# Editing a nanobody against elongation factor 1-beta

The starting design is a 121-residue nanobody modelled against the beta strands of elongation factor 1-beta from the TACK group of archaea. All structures and binding effects described here come from computation, not from measurement.

Target sequence: MGKVLVLVRLLPEDVETTPETLLERVKEKLPEIYEVLRHQAEPIAFGLQALRMIIAMPEEYIGGTNELEEILSQVQGVSQVDVLNVSRAL

Starting design: QVQLQESGGGLEQPGGSLRLSCATSGVASPPRNMGWYRQAPGKQRELVATFIDDLDPVYADFVEGRFTISRDNAKNTVYLQMNGLRPEDTAVYYCHAKARARGSSTPGEYWGQGTQVTVSS

This is the structural model for those sequences.
Amino acid sequence: MGKVLVLVRLLPEDVETTPETLLERVKEKLPEIYEVLRHQAEPIAFGLQALRMIIAMPEEYIGGTNELEEILSQVQGVSQVDVLNVSRAL
Amino acid sequence: QVQLQESGGGLEQPGGSLRLSCATSGVASPPRNMGWYRQAPGKQRELVATFIDDLDPVYADFVEGRFTISRDNAKNTVYLQMNGLRPEDTAVYYCHAKARARGSSTPGEYWGQGTQVTVSS
């Protein structure tokens, strides 16, 4: 079974949108083929905190990370999605 | 030239321990993405454990808490402590890194030559 590990960063729309809130919303919206393996808050500026996540997805999934990025961009409170790294697990 | 050199493999009994080391040379800075894969004869190479950036390391499910990855950035070295060894852990273990070679502006992927781990039945 092949998997790809994707490091993503979500920037919030405002200071009231916390990494914990974003993570909850991500888990509610993310299809089962994606799994959040790790997460960490990243301070940015002026009280804003980004959410960084390592997400596992199937290697054979067509479209690479584009579908994942689109899903994450539609999560309430997300202003920007950055893919920082893509690594094969197999 | 970037080089990854594994060491620490060998023959062990079930339940035994081994510590693998992977030293990196020729890199512009300590690799942020670095870890261990393994390949048994006739099988596909599979992830064992890896660092991705500064987040907590990721382990394959089959590790089941038996292996621990660690790193020493001062020595550009990554370790794999393998405890509770089983015959199914028998494989060649490869070090892998994403790194920028000294003098290069572009990151590359690098593999070591591998170190054999054999766990007798």
């Amino acid at each position: 079974m092949g998997k790809v590990l994707v490091l993503v960063r979500l920037l919030p729309e405002d200071v009231e949108t916390t990494p914990e809130t974003l993570l909850e919303r991500v888990k509610e919206k993310l299809p089962e083929i994606y799994e959040v393996l790790r997460h960490q808050a990243e301070p940015i500026a002026f009280g804003l905190q980004a959410l960084r996540m390592i997400i596992a997805m199937p290697e054979e999934y067509i479209g690479g990370t584009n579908e994942l990025e689109e899903i994450l961009s539609q999560v309430q409170g997300v202003s920007q999605v950055d893919v920082l790294n893509v690594s094969r697990a197999l | 030239q970037v080089q990854l050199q594994e060491s620490g493999g060998g023959l062990e009994q079930p339940g035994g321990s081994l510590r693998l080391s992977c030293a990196t040379s020729g890199v512009a800075s300590p690799p942020r993405n670095m870890g261990w894969y393994r390949q048994a004869p006739g099988k596909q190479r599979e992830l064992v454990a890896t660092f991705i950036d500064d987040l907590d390391p990721v382990y394959a499910d089959f590790v089941e808490g038996r292996f621990t990855i660690s790193r020493d950035n001062a020595k550009n070295t990554v370790y794999l402590q393998m405890n509770g060894l089983r015959p199914e852990d028998t494989a060649v273990y490869y070090c892998h890194a994403k790194a920028r070679a000294r003098g290069s502006s572009t990151p590359g992927e690098y593999w070591g030559q591998g170190t054999q781990v054999t766990v007798s039945s």

Residues are numbered sequentially along each chain, without an antibody scheme.

The binder's CDR2 loop lays Ile52, Leu55 and Val58 across a hydrophobic patch formed by target Leu5, Leu7 and Ile54. Beside it, binder Asp53 and Asp54 form salt bridges with target Arg52, while the backbones of binder Asp56 and Pro57 hydrogen-bond to target Arg38.

Near the target's C-terminus, binder Asn33 in CDR1 hydrogen-bonds to target Asn85, and binder Lys98 in CDR3 to the backbone of target Val86. The binder's framework residues Tyr37 and Leu47 bond to the target backbone at Arg88 and Ala89, respectively.

Each round edits the current lead, meaning the best design so far, and is compared with it.

## Round 1: D54Y

Should we expect the D54Y variant to bind worse than the starting design?

Result: Yes, far worse by prediction, and the edit is dropped.

Binder Asp54 forms a salt bridge with target Arg52. Tyrosine replaces that negative charge with a bulky ring, and the variant cannot be placed reliably on the target. The lost charge pairing is a likely cause.

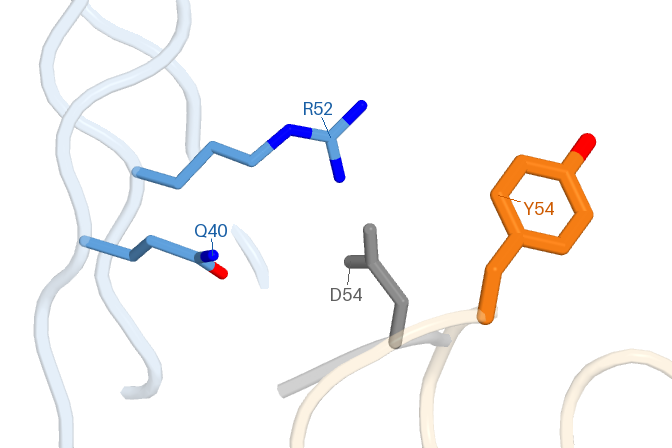
D54Y beside target Gln40 and Arg52, with the old side chain gray, the new one orange and target residues blue. These views use one predicted model apiece and draw its polar contacts as dashes; the text counts only contacts that most of the models share.

## Round 2: L55A

Is predicted binding preserved, improved or reduced following L55A?

Result: Greatly reduced in the model, so leucine stays.

Binder Leu55 rests against target Leu7, Arg38 and Ile54. With alanine, no dependable binding arrangement emerges. A lone methyl group is probably too short to cover this surface.

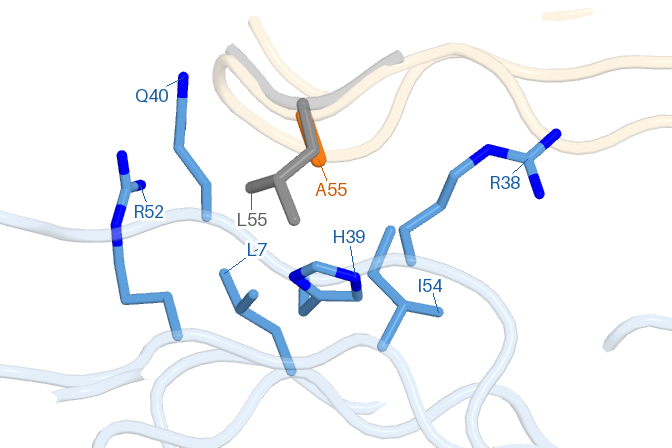
L55A laid onto the earlier pose, with target Leu7, Arg38, His39, Gln40, Arg52 and Ile54.

## Round 3: P57R and V58I

How would you rate P57R with V58I: helps, hurts or neutral?

Result: The pair badly hurts predicted binding and is discarded.

Binder Pro57 bonds through its backbone to target Arg38, and binder Val58 lies against target Leu5 and Ile54. The variant's position is uncertain. The new arginine could repel target Arg38, or isoleucine could crowd the patch, but neither edit is tested alone.

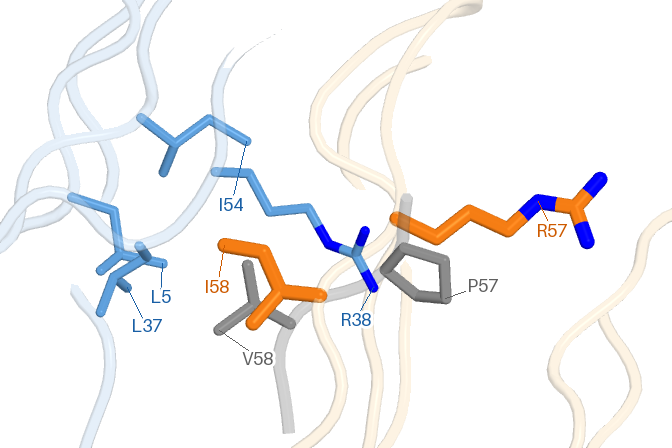
P57R and V58I with target Leu5, Leu37, Arg38 and Ile54.

## Round 4: I52V and V58T

Would you expect I52V with V58T to bind worse than the current lead?

Result: Yes, predicted binding is much weaker, and neither edit is kept.

Binder Ile52 and Val58 together cover target Leu5, Leu7 and Ile54. One edit shortens a side chain and the other introduces a hydroxyl. The variant finds no convincing fit, plausibly because the hydrophobic patch is less well covered.

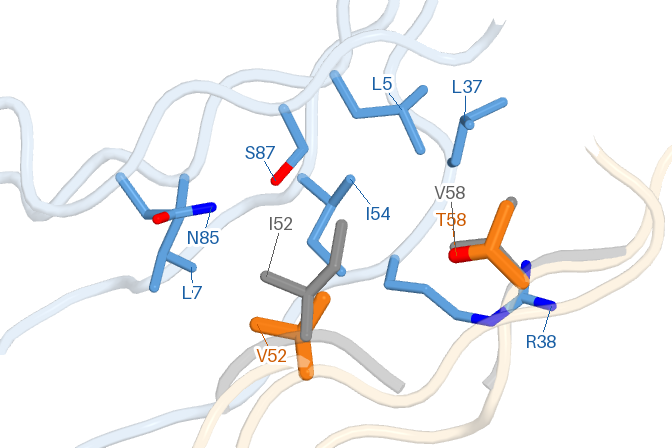
I52V and V58T laid onto the earlier pose, near target residues including Leu5, Leu7 and Ile54.

## Round 5: D56Y and Y59L

Do D56Y and Y59L preserve, improve or reduce modelled binding?

Result: They reduce it sharply in the prediction, and the current lead stands.

Binder Asp56 bonds through its backbone to target Arg38, which binder Tyr59 only grazes. The new contacts cannot be trusted. Losing a negative charge near the arginine may matter, although either edit could also disturb the loop.

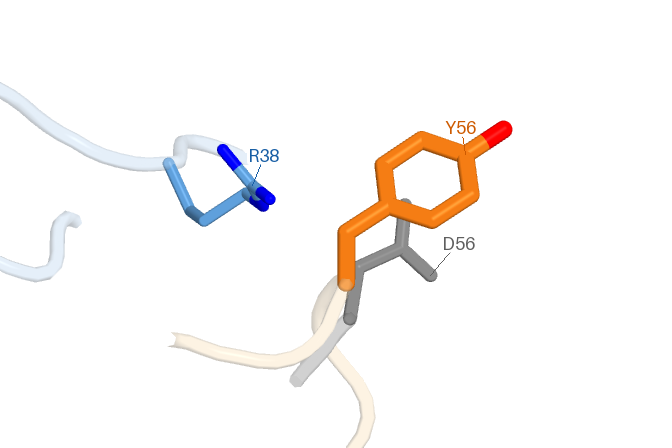
D56Y beside target Arg38.

## Round 6: L55Y and K98M

Is L55Y with K98M helpful, harmful or neutral?

Result: Very harmful to predicted binding, so both are dropped.

Binder Leu55 fits against target Leu7, Arg38 and Ile54, where tyrosine may be too broad. Methionine cannot reproduce the hydrogen bond from binder Lys98 to the backbone of target Val86. Either change could explain why the model no longer settles on a placement.

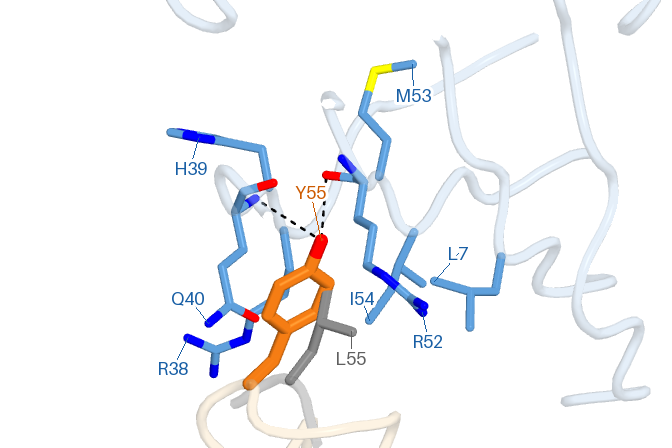
L55Y among target residues including Leu7, Arg38 and Ile54.

## Round 7: N33R and T50Y

Should the variant with N33R and T50Y be expected to bind worse than the current lead?

Result: Yes, it is predicted to bind worse and is set aside.

Binder Asn33 hydrogen-bonds to target Asn85, and binder Thr50 lightly brushes target Leu5. Both replacements are larger and might crowd the interface, but the variant's orientation is too uncertain to confirm this.

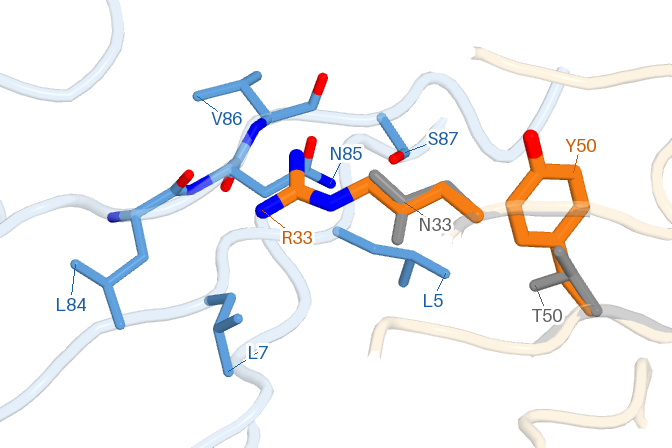
N33R and T50Y laid onto the earlier pose, with target Leu5, Leu7 and Leu84 through Ser87.

## Round 8: T50A and I52T

After T50A and I52T, is computed binding preserved, improved or reduced?

Result: Predicted binding is much reduced, and both edits are rejected.

Binder Thr50 has only marginal contact with target Leu5, whereas binder Ile52 presses against target Leu5, Leu7 and Ile54. No clear binding mode remains. Smaller, polar threonine probably suits that patch poorly, though T50A may contribute.

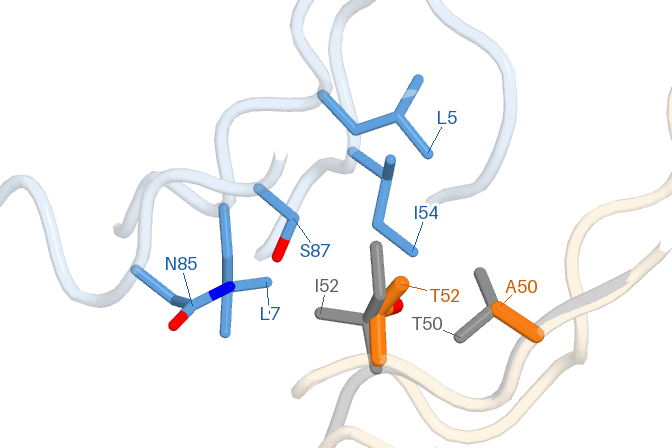
T50A and I52T laid onto the earlier pose, with target Leu5, Leu7, Ile54, Asn85 and Ser87.

## Round 9: Y59P

What is your rating of Y59P: helps, hurts or neutral?

Result: Neutral for predicted binding, so the current lead keeps tyrosine.

Both residues merely skim target Arg38, suggesting that binder position 59 contributes little. This points toward D56Y as the problem in round 5, without proving it.

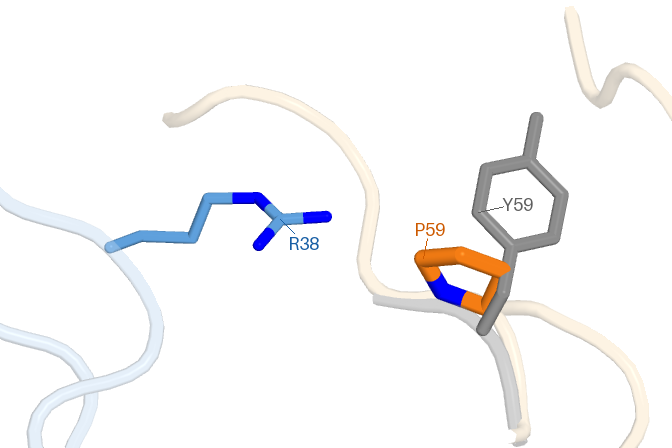
Y59P beside target Arg38.

## Round 10: L55M and D56E

Do you expect L55M with D56E to bind worse than the current lead?

Result: No, it is predicted to bind better and becomes the current lead.

Binder Met55 keeps leucine's contacts with target Leu7, Arg38 and Ile54 and also reaches target His39, Gln40, Arg52 and Met53. Binder Glu56 loses the backbone bond to target Arg38 and only brushes that residue and target Ile54. Flexible methionine may follow the surface more closely, but the gain belongs to the pair.

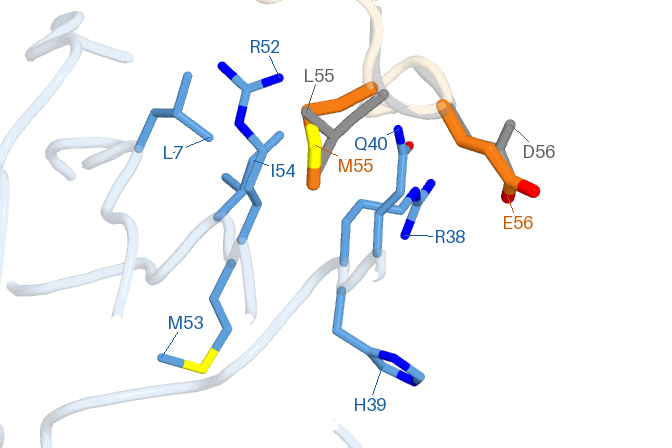
L55M and D56E with target Leu7, Arg38 through Gln40, and Arg52 through Ile54.

## Round 11: E56Q

Does E56Q leave predicted binding preserved, improved or reduced?

Result: Preserved in the model, and the current lead retains Glu56.

Glutamine keeps glutamate's glancing contacts with target Arg38 and Ile54 and also grazes target Gln40. A negative charge at binder position 56 thus seems unnecessary here, making charge loss a weaker explanation for round 5.

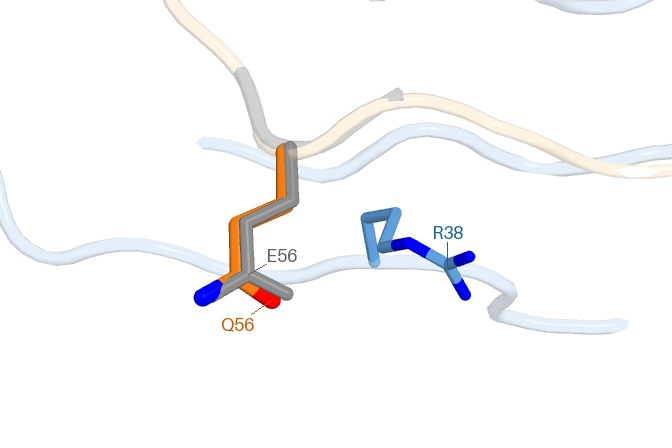
E56Q beside target Arg38.

## Round 12: R32Q

Does R32Q help, hurt or make no difference?

Result: It helps predicted binding and is carried forward.

In CDR1, binder Arg32 has no lasting target contact, while Gln32 just reaches target Asn85. Hydrogen bonds appear from binder Asn33 to target Ser87 and from binder Asp53 to target Asn85, although binder Val58 loses its packing against target Leu5. The shorter, neutral side chain may help its neighbours settle.

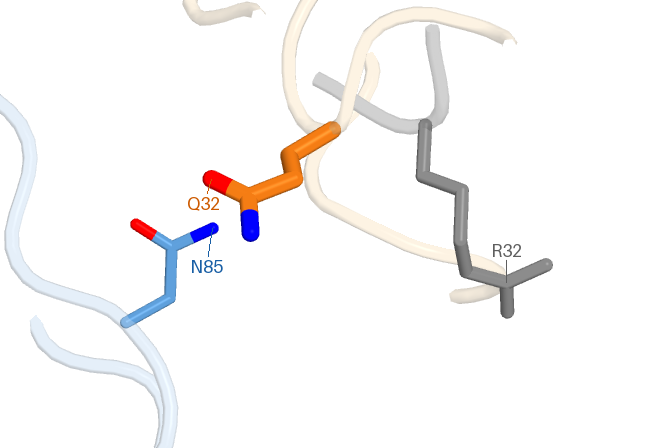
R32Q beside target Asn85.

## Round 13: M55Q

Should we expect M55Q to bind worse than the current lead?

Result: Yes, the prediction is far worse, and methionine stays.

Binder Met55 spans a surface that includes target Leu7, Arg38 and Ile54. Glutamine has similar reach, yet gives no trustworthy complex. Its amide is probably costly to bury, so length alone appears insufficient.

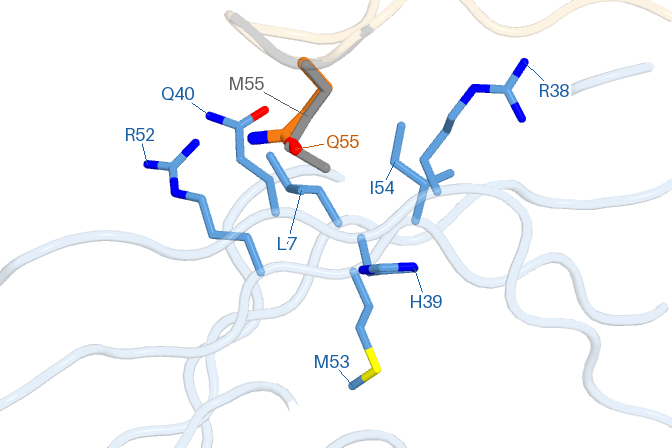
M55Q laid onto the earlier pose, among target residues including Leu7, Arg38 and Ile54.

## Round 14: M55L and E56D

Is modelled binding preserved, improved or reduced when M55L and E56D restore the original residues?

Result: Predicted binding is preserved, and the current lead keeps Met55 and Glu56.

Binder Leu55 retains methionine's contacts except target Arg52 and Met53, and binder Asp56 skims target Arg38. Binder Val58 gains packing with target Leu37, while binder Ile52 loses its packing, and Asp53 its hydrogen bond, with target Asn85. With binder Gln32 present, the advantage from round 10 is no longer evident, so it may depend on context.

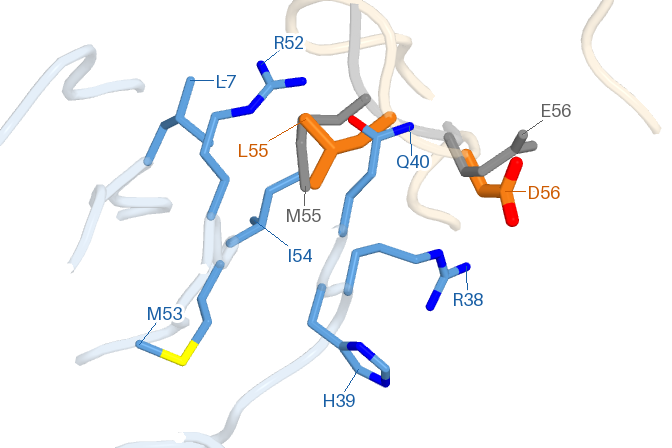
M55L and E56D with target Leu7, Arg38 through Gln40, and Arg52 through Ile54.

## Round 15: N33P

How does N33P rate: helpful, harmful or neutral?

Result: Strongly harmful to predicted binding, so asparagine stays.

Binder Asn33 hydrogen-bonds to target Asn85 and Ser87, whereas proline only leans against Asn85. Binder Ile52 also loses packing with target Leu5 and Asn85, and binder Asp53 its bond to the latter. Binder Glu56 gains packing and a backbone bond with target Arg38, apparently too little to compensate. Proline's lack of a polar side chain is a likely cause.

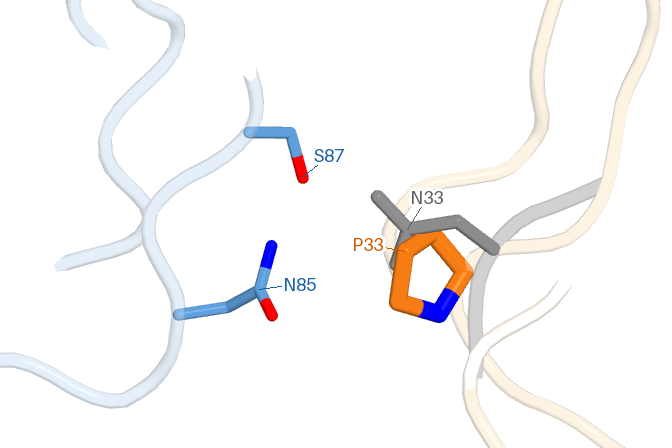
N33P with target Asn85 and Ser87.

## Round 16: A101G and S104A

Would you expect A101G with S104A to bind worse than the current lead?

Result: No, predicted binding is better, and both edits are kept.

Neither CDR3 position holds a steady contact with the target, before or after. Elsewhere, binder Gln32 now nestles against target Asn85 and hydrogen-bonds to it and to the backbone of target Leu84, while binder Asp53 and Lys98 lose bonds to target Asn85. The effect seems indirect, and the contacts do not explain how either edit produces it.

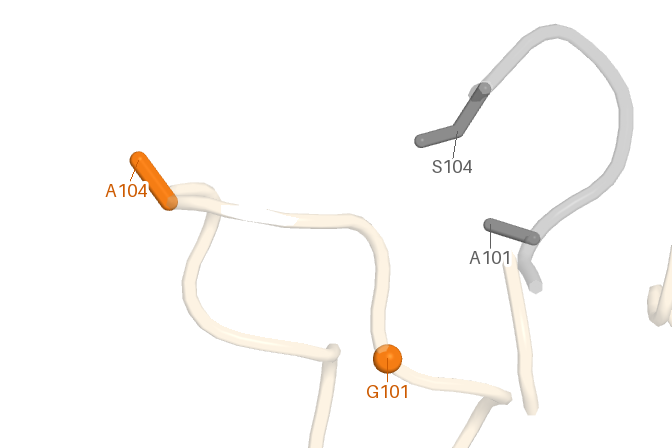
A101G and S104A, with the old binder laid onto the new pose and no target residue close enough to draw.

## Round 17: I52P and E56V

Following I52P and E56V, is computed binding preserved, improved or reduced?

Result: Severely reduced by prediction, so neither edit survives.

Binder Ile52 covers target Leu5, Leu7, Ile54 and Asn85, while binder Glu56 lightly touches target Arg38, Gln40 and Ile54. The variant has no well-defined placement. Proline may remove packing and distort CDR2, though valine's share is unknown.

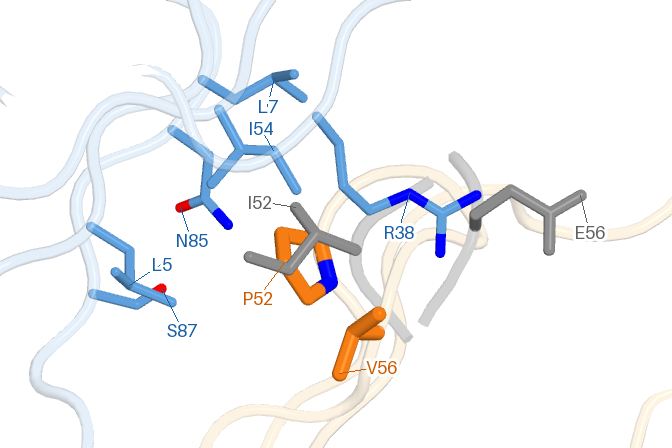
I52P and E56V with target Leu5, Leu7, Arg38, Ile54, Asn85 and Ser87.

## Round 18: D53I and P57E

Do D53I and P57E together help, hurt or change nothing?

Result: They hurt predicted binding greatly, and the current lead stands.

Binder Asp53 rests on target Leu7 and pairs with target Arg52, and the backbone of binder Pro57 bonds to target Arg38. Where the variant sits is unclear. Isoleucine cannot form the salt bridge, and replacing proline may loosen the loop, so either could be responsible.

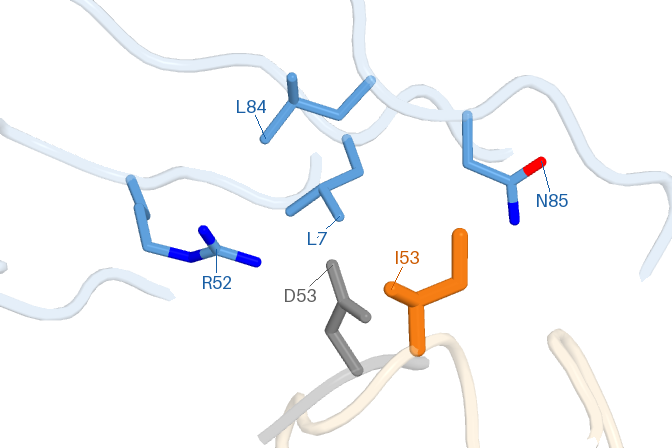
D53I with target Leu7, Arg52, Leu84 and Asn85.

## The resulting design

The best design is that of round 16, carrying R32Q, L55M, D56E, A101G and S104A. It is predicted to bind far better than the start, with moderate confidence in the modelled interface.

Final design: QVQLQESGGGLEQPGGSLRLSCATSGVASPPQNMGWYRQAPGKQRELVATFIDDMEPVYADFVEGRFTISRDNAKNTVYLQMNGLRPEDTAVYYCHAKARGRGASTPGEYWGQGTQVTVSS

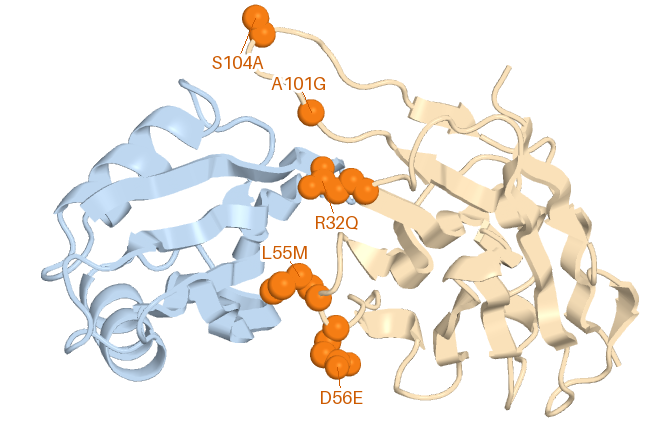
The whole final complex, with the target pale blue, the binder pale orange and side chains that differ from the start as orange spheres.

## What this target wants from a binder

The predictions favor hydrophobic cover over target Leu5, Leu7 and Ile54, supplied by binder Ile52, Val58 and either methionine or leucine at position 55. Alanine and glutamine at 55 are strongly disfavored. Next to this patch, they favor binder Asp53 and Asp54 facing target Arg52, with the more direct evidence for Asp54.

Along target Leu84 to Ser87, they favor neutral, hydrogen-bonding amides at binder positions 32 and 33, and argue against proline at 33. Binder Tyr37, Leu47 and Lys98 keep their bonds to the target backbone, and binder Pro57 its bond to target Arg38, though none is tested alone.

Binder position 56 tolerates aspartate, glutamate or glutamine, and position 59 accepts proline. By contrast, every variant altering binder Ile52, Asp53, Pro57 or Val58 is predicted to bind far worse, always alongside a second edit. The predictions therefore favor leaving that core intact and exploring its surroundings, including CDR3 positions away from the target.